The starting design was an antibody Fv directed at bacteriophage lambda head decoration protein D.

Target sequence: MSQVNLDGTPKEISTDNDSIVIKEVLIDIPGGKSLDVSGYTPTDVIKAGHIIIEETATGELKPLNVTDDEYVSLPSLHTYKGVLIATVLKSKPLASVMLSGDVNEAASPYPVPSGAKTALTHILFTQD

Starting heavy chain (HC) and light chain (LC): VH: EVQLVESGGGLVQPGGSLRLSCAASEFKLSKYEMSWVRQAPGKGLEWVSVIDYDGKTYYADSVKGRFTISRDNSKNTLYLQMNSLRAEDTGVYYCARAESNYYDYWGQGTLVTVSS VL: DIQMTQSPSSLSASVGDRVTITCQASQDIGNNLNWYQQKPGKAPKLLIFDASNLQTGVPSRFSASGSGTDFTFTISSLQPEDIATYYCHQLGVYPSTFGQGTRLEIK

Folding the sequences together gives this model.
């Protein structure tokens, strides 16, 4: 019989959409890089296809934050870096980041900002 | 078209208070870092304050402790509460929308005059 | 604080002239340097961001270059509507700072 585990409910995530949104990875930052998720508030899950930004001074990678189901503008002192390859939990934010490849924008977790598409010149964003 | 419209400026005596407003249209203010920038008569531009999309704020040393930047996302409006006003606070106050490290849109400004 | 020093502080030139304005930062700011135009009685307008990128809708006669501490802004062929004060600006470090401005007049 399970006992009191009020804050310990296991989190499950679906990764079924990861291979739909991530069509091809040509160049990446290898897995095991920790995302700085301390400012990310919308959900406990960061899905494949999420826009990843880099803090210029530190090289720290972060998910671009979301408000009202839309990405916020690029924060000061940051650049667009790439796209999250595989869905991760905030509690275990070890990530692989696409630098070059193909993304199905229609399956992306949020609409991709035009500024991100302009900056990420080695990533093709398609509608399928 | 993106628009920013400032209001609330006027004549006030030293030590007084004013609250400036900046109404935003054609974008959600909650998704951007927003700044106030001022310009004394005949002088250059001076940054005053910023609020980010998380609500974190920063201030120029010349206004810290006297001015408070805030916003109301439901009204899509940015505010600058100015207390303990001094003659050197006189100028035109602009709100500006930040994209990354630059201001891509500015309002037309509202004049604040601090004079006996 | 990062101080931004523009040169010259004012300048008079003829239509068709090449105009150059410089901006010097007191420390290395990489490419985090922007240029604004402010016409008399109007709000500033972004012309160039990140040292060299032309904002959408800005005429191609405007250009800029530089990195680190030394930056240059150029109007390749001055037009009558270019009467304005021009400001360099950094927002890579708080407090955000502007140059003192360069007032451009046409003879």
């Amino acid at each position: 019989m399970s006992q009191v585990n009020l804050d310990g409910t296991p989190k499950e995530i679906s990764t079924d959409n990861d291979s739909i949104v991530i069509k091809e990875v040509l160049i990446d930052i290898p897995g095991g890089k920790s995302l700085d998720v301390s400012g990310y508030t919308p959900t406990d899950v960061i899905k494949a296809g999420h826009i990843i930004i880099e803090e210029t001074a530190t090289g720290e990678l972060k998910p671009l934050n979301v408000t009202d189901d839309e990405y916020v503008s690029l924060p000061s002192l940051h650049t667009y870096k790439g796209v999250l390859i595989a869905t991760v939990l905030k509690s275990k934010p070890l990530a692989s980041v696409m630098l070059s490849g193909d993304v199905n924008e229609a399956a992306s977790p949020y609409p991709v900002p035009s500024g991100a598409k302009t900056a990420l010149t080695h990533i093709l964003f398609t509608q399928d | 078209e993106v628009q920013l419209v400032e209001s609330g400026g006027g004549l006030v005596q030293p030590g007084g208070s004013l609250r400036l407003s900046c109404a935003a249209s054609e974008f959600k203010l909650s998704k951007y870092e927003m700044s106030w920038v001022r310009q004394a008569p005949g002088k250059g531009l001076e940054w005053v304050s910023v609020i980010d999309y998380d609500g974190k704020t920063y201030y120029a040393d010349s206004v810290k402790g006297r001015f408070t930047i805030s916003r109301d996302n439901s009204k899509n409006t940015l505010y600058l509460q100015m207390n303990s006003l001094r003659a050197e606070d006189t100028g035109v106050y602009y709100c500006a929308r930040a994209e990354s490290n630059y201001y891509d849109y500015w309002g037309q400004g509202t004049l604040v005059t601090v004079s006996s | 604080d990062i101080q931004m020093t523009q040169s010259p502080s004012s300048l008079s030139a003829s239509v068709g002239d090449r105009v150059t304005i410089t901006c010097q930062a007191s420390q290395d700011i990489g490419n985090n340097l922007n240029w604004y135009q402010q016409k008399p009685g109007k709000a500033p307008k972004l012309l160039i961001f990140d040292a060299s990128n032309l904002q959408t809708g800005v005429p191609s006669r405007f250009s800029a270059s530089g990195s680190g501490t030394d930056f240059t802004f150029t109007i390749s062929s001055l037009q009558p509507e270019d009467i304005a004060t021009y400001y360099c600006h950094q927002l890579g470090v708080y407090p955000s700072t502007f140059g003192q401005g360069t007032r451009l007049e046409i003879k």

The structures and binding effects described here were inferred by computation, not observed. Numbering runs sequentially along each chain.

The Fv sat against a target loop, mostly through its heavy chain. In CDR-H1, HC K31, Y32 and E33 met target E70, V72, S73 and S76. HC Y53, in CDR-H2, lay against target N65, V72 and P75. In CDR-H3, HC S100 and N101 hydrogen-bonded to the loop's backbone, while LC Y94, in CDR-L3, reached target S76.

## HC 33

The first mutant replaced E with Y at HC position 33, where the glutamate had hydrogen-bonded to both backbone and side chain of target S76. By the model's reckoning, it was a weaker binder than the starting design, which remained the incumbent. No reliable pose emerged; perhaps the bulky ring suited this polar spot poorly.

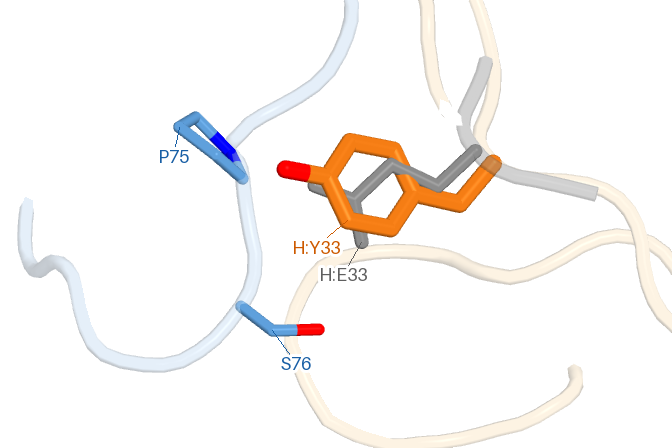
E to Y at HC position 33, with the old side chain gray, the new one orange, and target P75 and S76 blue. The close-ups each come from a single predicted structure, whose polar contacts are dashed; only those that persist from model to model count as bonds in the text.

## HC 53 and 100, LC 94

Next came Y to F at HC position 53, S to I at HC position 100, and Y to T at LC position 94. HC Y53 had touched target N65, V72 and P75, HC S100 target L74, and LC Y94 target S76. The model suggested that these replacements left affinity lower than before. The pose was uncertain, and no single replacement could be blamed.

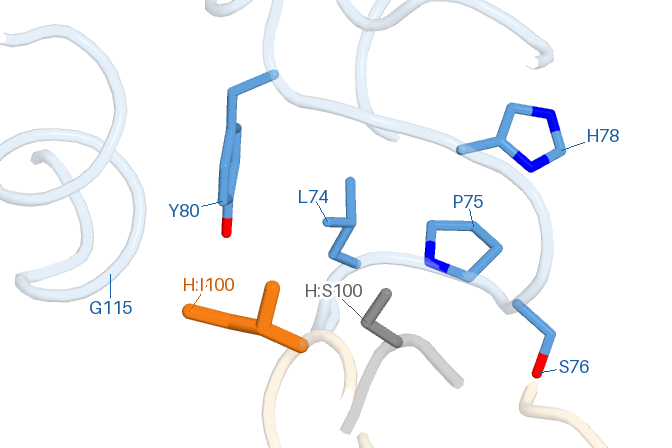
S to I at HC position 100, near target L74, P75 and S76.

## HC 32

Y to P at HC position 32 replaced a ring resting on target S73. Set against the incumbent, this mutant's predicted affinity came out behind. It had no dependable pose, though proline may have both removed packing and strained CDR-H1.

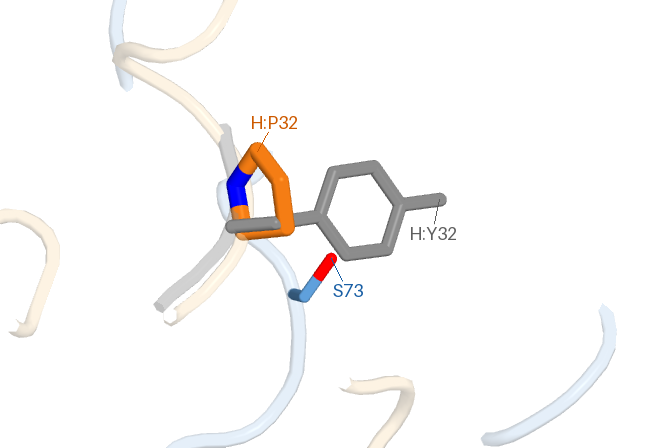
Y to P at HC position 32, beside target S73.

## HC 100

S to G at HC position 100 changed a residue that lay against target L74 and shared a backbone hydrogen bond with it. This mutant was expected to gain affinity, and it became the incumbent. The glycine kept the bond but lost the packing, so contacts alone did not explain the gain. Its flexibility may have eased the backbone pairing.

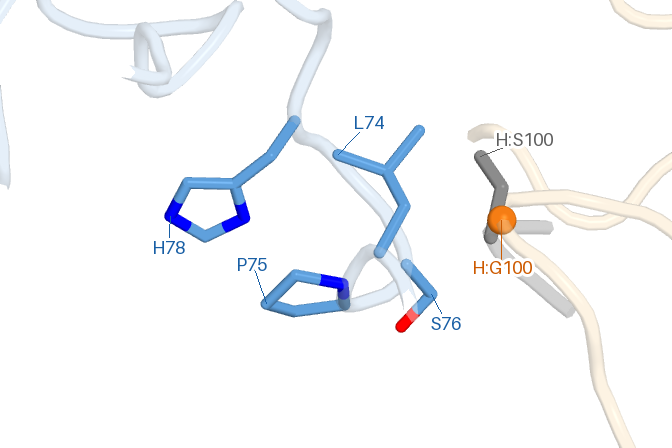
S to G at HC position 100, with target L74, P75, S76 and H78.

## HC 101

N to K at HC position 101 replaced an amide hydrogen-bonded to the backbone of target L77. If this replacement were made, the model indicated, binding would probably be severely compromised. No trustworthy pose was found; lysine was plausibly too long to reproduce that bond.

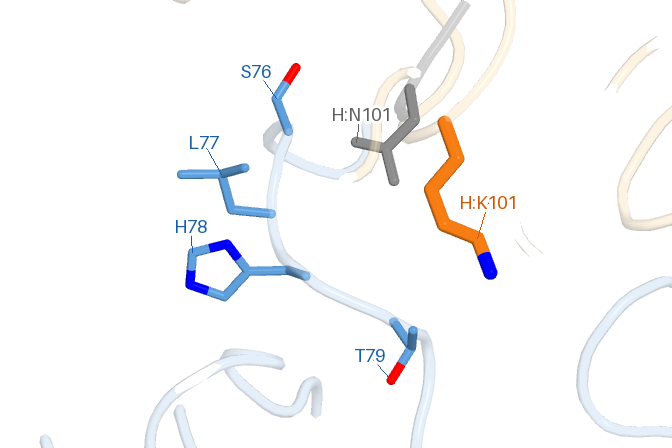
N to K at HC position 101, near target S76, L77 and H78.

## HC 30, 31 and 33

This mutant combined S to K at HC position 30, K to R at 31, and E to D at 33. The serine had grazed target T67, the lysine had formed a salt bridge with target E70 and backbone bonds with S73, and the glutamate had held target S76. The combination greatly boosted predicted affinity, and all three were carried forward.

HC K30 now formed a salt bridge with target D68. HC R31 kept the lysine's partners, hydrogen-bonded to target T67 and leaned on V72. HC D33 retained the bonds to target S76 with less packing, and the HC G100 backbone gained a bond there too. Better pairing with the loop's acidic stretch was a likely reason, although no replacement was tested alone.

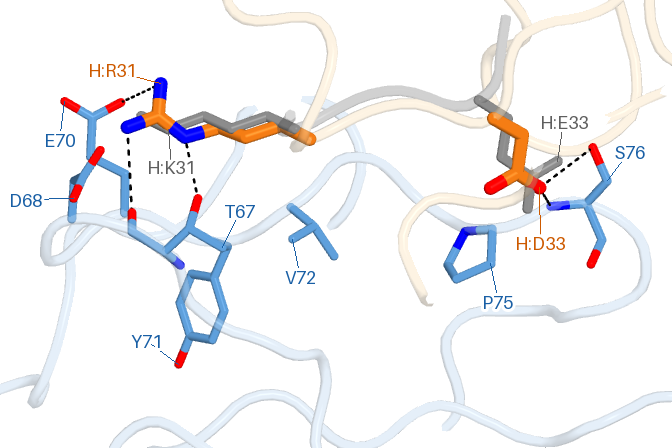
K to R at HC position 31 and E to D at 33, with target T67, D68, E70, V72 and S76.

## HC 103

Y to F at HC position 103 removed a hydroxyl from a CDR-H3 residue with no lasting target contact. By the model's reckoning, the mutant was about as good a binder as the incumbent, which stayed. The phenylalanine made no stable contact either, presumably why little changed.

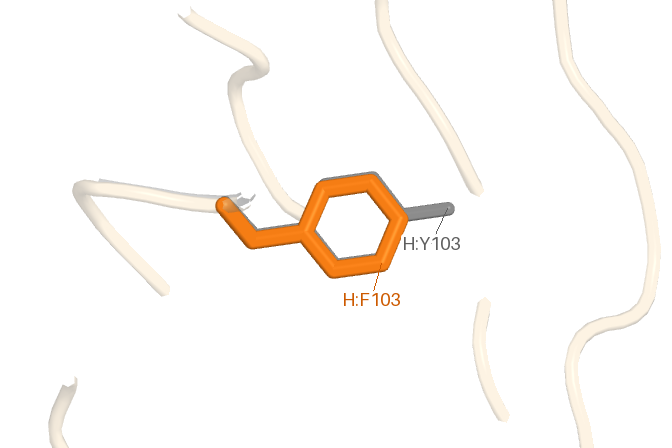
Y to F at HC position 103, with no target residue close enough to show.

## HC 100, LC 91 and 94

G to N at HC position 100 came with L to T at LC position 91 and Y to F at LC position 94. The glycine's backbone had bonded to target L74 and S76, while the leucine and tyrosine rested on target S76 and L77, respectively. The model suggested that affinity ended far lower than before. Without a reliable pose, the cause remained open.

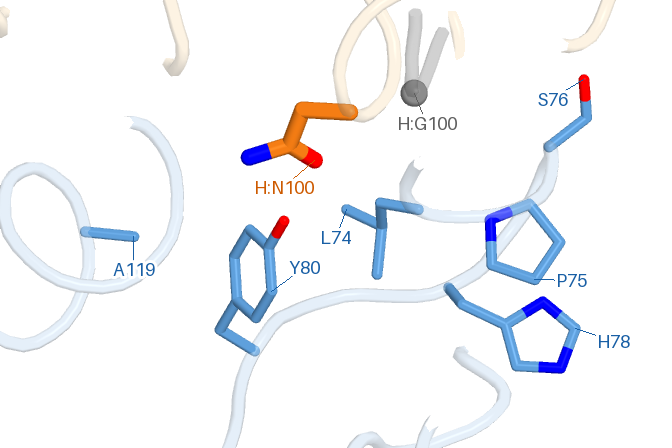
G to N at HC position 100, near target L74, P75, S76 and H78.

## HC 53, 54 and 98

Here the replacements were Y to N at HC position 53, D to E at 54, and A to V at 98. The tyrosine had covered target N65, V72 and P75; the aspartate had only brushed target G39, and the alanine target S73 and S76. Against the incumbent, computed affinity came out far behind.

HC E54 bonded to target N65, and HC V98 and LC Y94 engaged target S76. However, HC N53 touched only target V72, and HC G100 lost its bond to target S76. Those losses may have outweighed the new contacts.

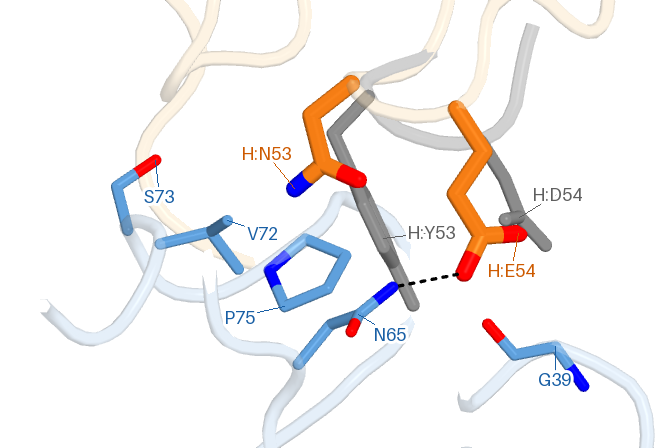
Y to N at HC position 53 and D to E at 54, with target G39, N65, V72 and P75.

## HC 32 again

Y to P at HC position 32 was now tried between its new neighbours, again replacing the ring on target S73. The mutant was expected to lose affinity. Proline scarcely reached that serine, and HC R31 lost a backbone bond to it, suggesting that the tyrosine also helped position CDR-H1.

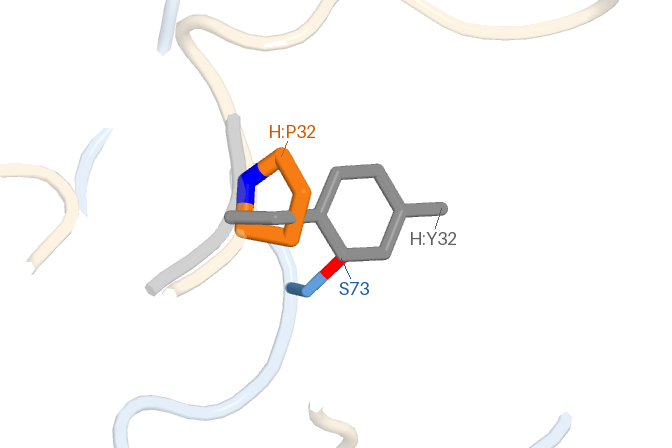
Y to P at HC position 32, next to target S73.

## HC 52 and 99, LC 93

This mutant carried D to T at HC position 52, E to T at HC position 99, and V to S at LC position 93. The aspartate had lacked any steady contact, the glutamate had skimmed target S73, L74 and Y80, and the valine target L77. If these replacements were made, the prediction ran, binding would probably improve, and the mutant became the incumbent.

HC T99 hydrogen-bonded to target S73, although HC R31 lost a backbone bond there. HC T52 and LC S93 remained peripheral. The new bond or the removal of negative charge may have helped, but neither was isolated.

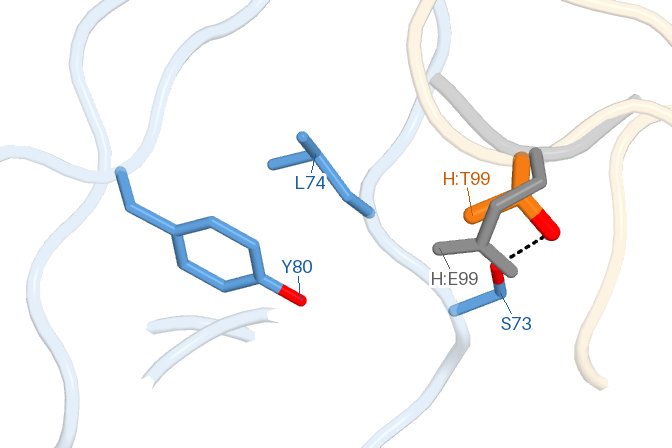
E to T at HC position 99, with target S73, L74 and Y80.

## HC 31, 33 and 100

Next were R to E at HC position 31, D to E at 33, and G to K at 100. The arginine had bridged target D68 and E70, the aspartate had bonded to target S76, and the glycine to target L74 and S76. These replacements sharply compromised modelled affinity. No pose was dependable, but a glutamate facing two acids would plausibly be repelled.

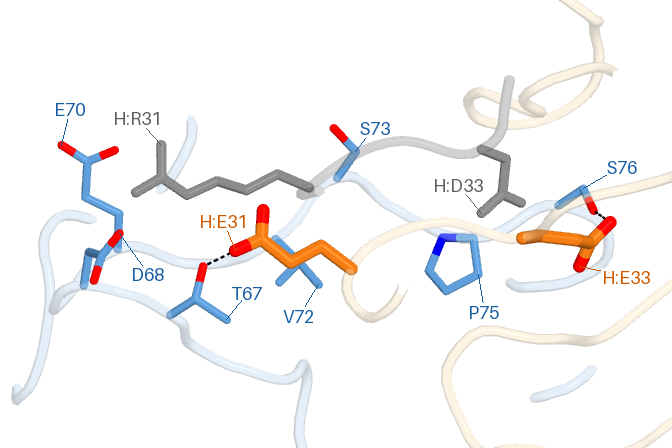
R to E at HC position 31 and D to E at 33, with target D68, E70 and S76.

## HC 32, 33 and 53

Y to F at HC positions 32 and 53 accompanied D to N at HC position 33. The rings had lain on target S73 and the patch around V72, and the aspartate had held target S76. By the model's reckoning, this was a much weaker binder than the incumbent. Its placement was unresolved; since shapes hardly changed, the lost charge or hydroxyls probably mattered.

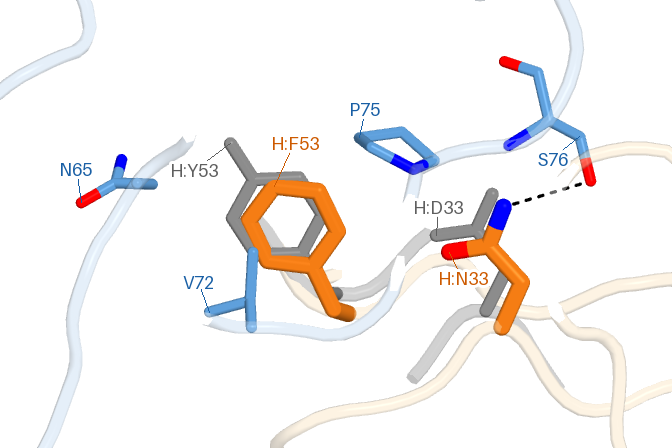
Y to F at HC position 53 and D to N at 33, with target N65, V72, P75 and S76.

## HC 33 and 100, LC 92

D to R at HC position 33 and G to L at HC position 100 joined G to V at LC position 92. Both HC residues had bonded to target S76, HC G100 also to target L74, and LC G92 had grazed target L77. The model suggested that this left affinity far lower. No convincing pose emerged, and three larger side chains may have crowded the loop.

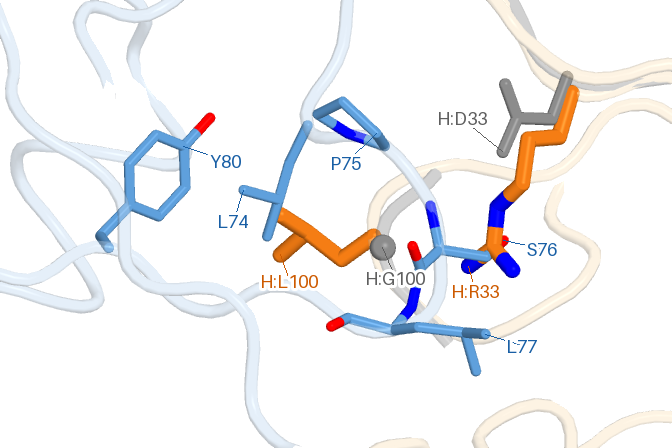
G to L at HC position 100 and D to R at 33, laid onto the earlier design's pose near target L74, S76 and L77.

## HC 53 and 100, LC 92

This mutant had Y to I at HC position 53, G to N at HC position 100, and G to D at LC position 92. The tyrosine had covered target N65, V72 and P75, HC G100 had bonded to target L74 and S76, and LC G92 had brushed target L77. Predicted affinity came out about even, and the incumbent stayed.

HC I53 still touched target V72 and P75, and LC D92 remained marginal. HC N100 kept the backbone bonds and added bonds to the backbone of target P75 and H78, while HC T99 lost its bond to target S73. Gains and losses may have cancelled.

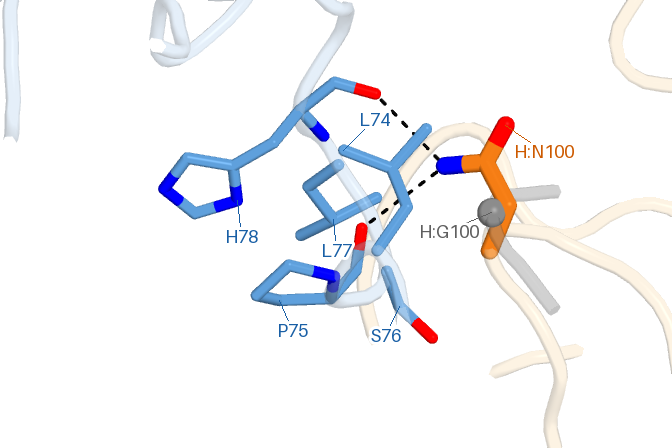
G to N at HC position 100, with target L74, P75, S76, L77 and H78.

## What the predictions favored

The best design carried HC K30, R31, D33, T52, T99 and G100 with LC S93, and was predicted to bind far better than the start.

Its sequence: VH: EVQLVESGGGLVQPGGSLRLSCAASEFKLKRYDMSWVRQAPGKGLEWVSVITYDGKTYYADSVKGRFTISRDNSKNTLYLQMNSLRAEDTGVYYCARATGNYYDYWGQGTLVTVSS VL: DIQMTQSPSSLSASVGDRVTITCQASQDIGNNLNWYQQKPGKAPKLLIFDASNLQTGVPSRFSASGSGTDFTFTISSLQPEDIATYYCHQLGSYPSTFGQGTRLEIK

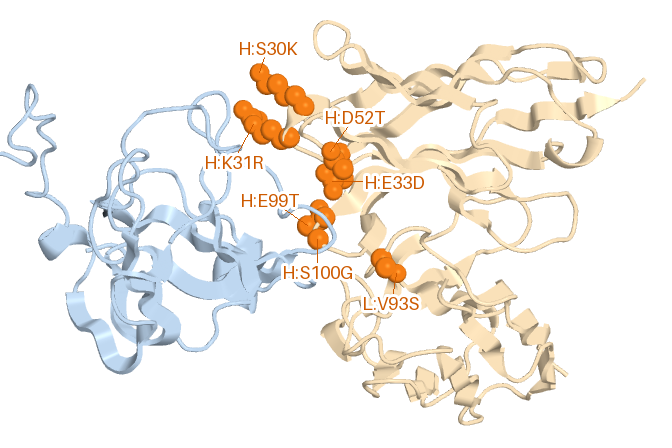
The final complex, with the target pale blue, the binder pale orange, and side chains differing from the start as orange spheres.

The predictions favored basic side chains at HC 30 and 31, facing target D68 and E70, and tyrosine at HC 32, resting on target S73. They favored a carboxylate at HC 33 for target S76, and asparagine at HC 101 for the backbone of target L77. Threonine at HC 99 offered a bond to target S73, while LC L91 and Y94 supported target S76 and L77. HC 53 seemed to need enough nonpolar surface to cover target V72 and P75, and HC 100 a backbone able to pair with target L74. Tyrosine and glycine filled those roles, though isoleucine and asparagine were tolerated in one combination.

The predictions disfavored proline at HC 32, tyrosine at HC 33 and lysine at HC 101. On the less direct evidence of combined replacements, they also argued against an acid at HC 31, loss of the acid at HC 33, and isoleucine, leucine or lysine at HC 100.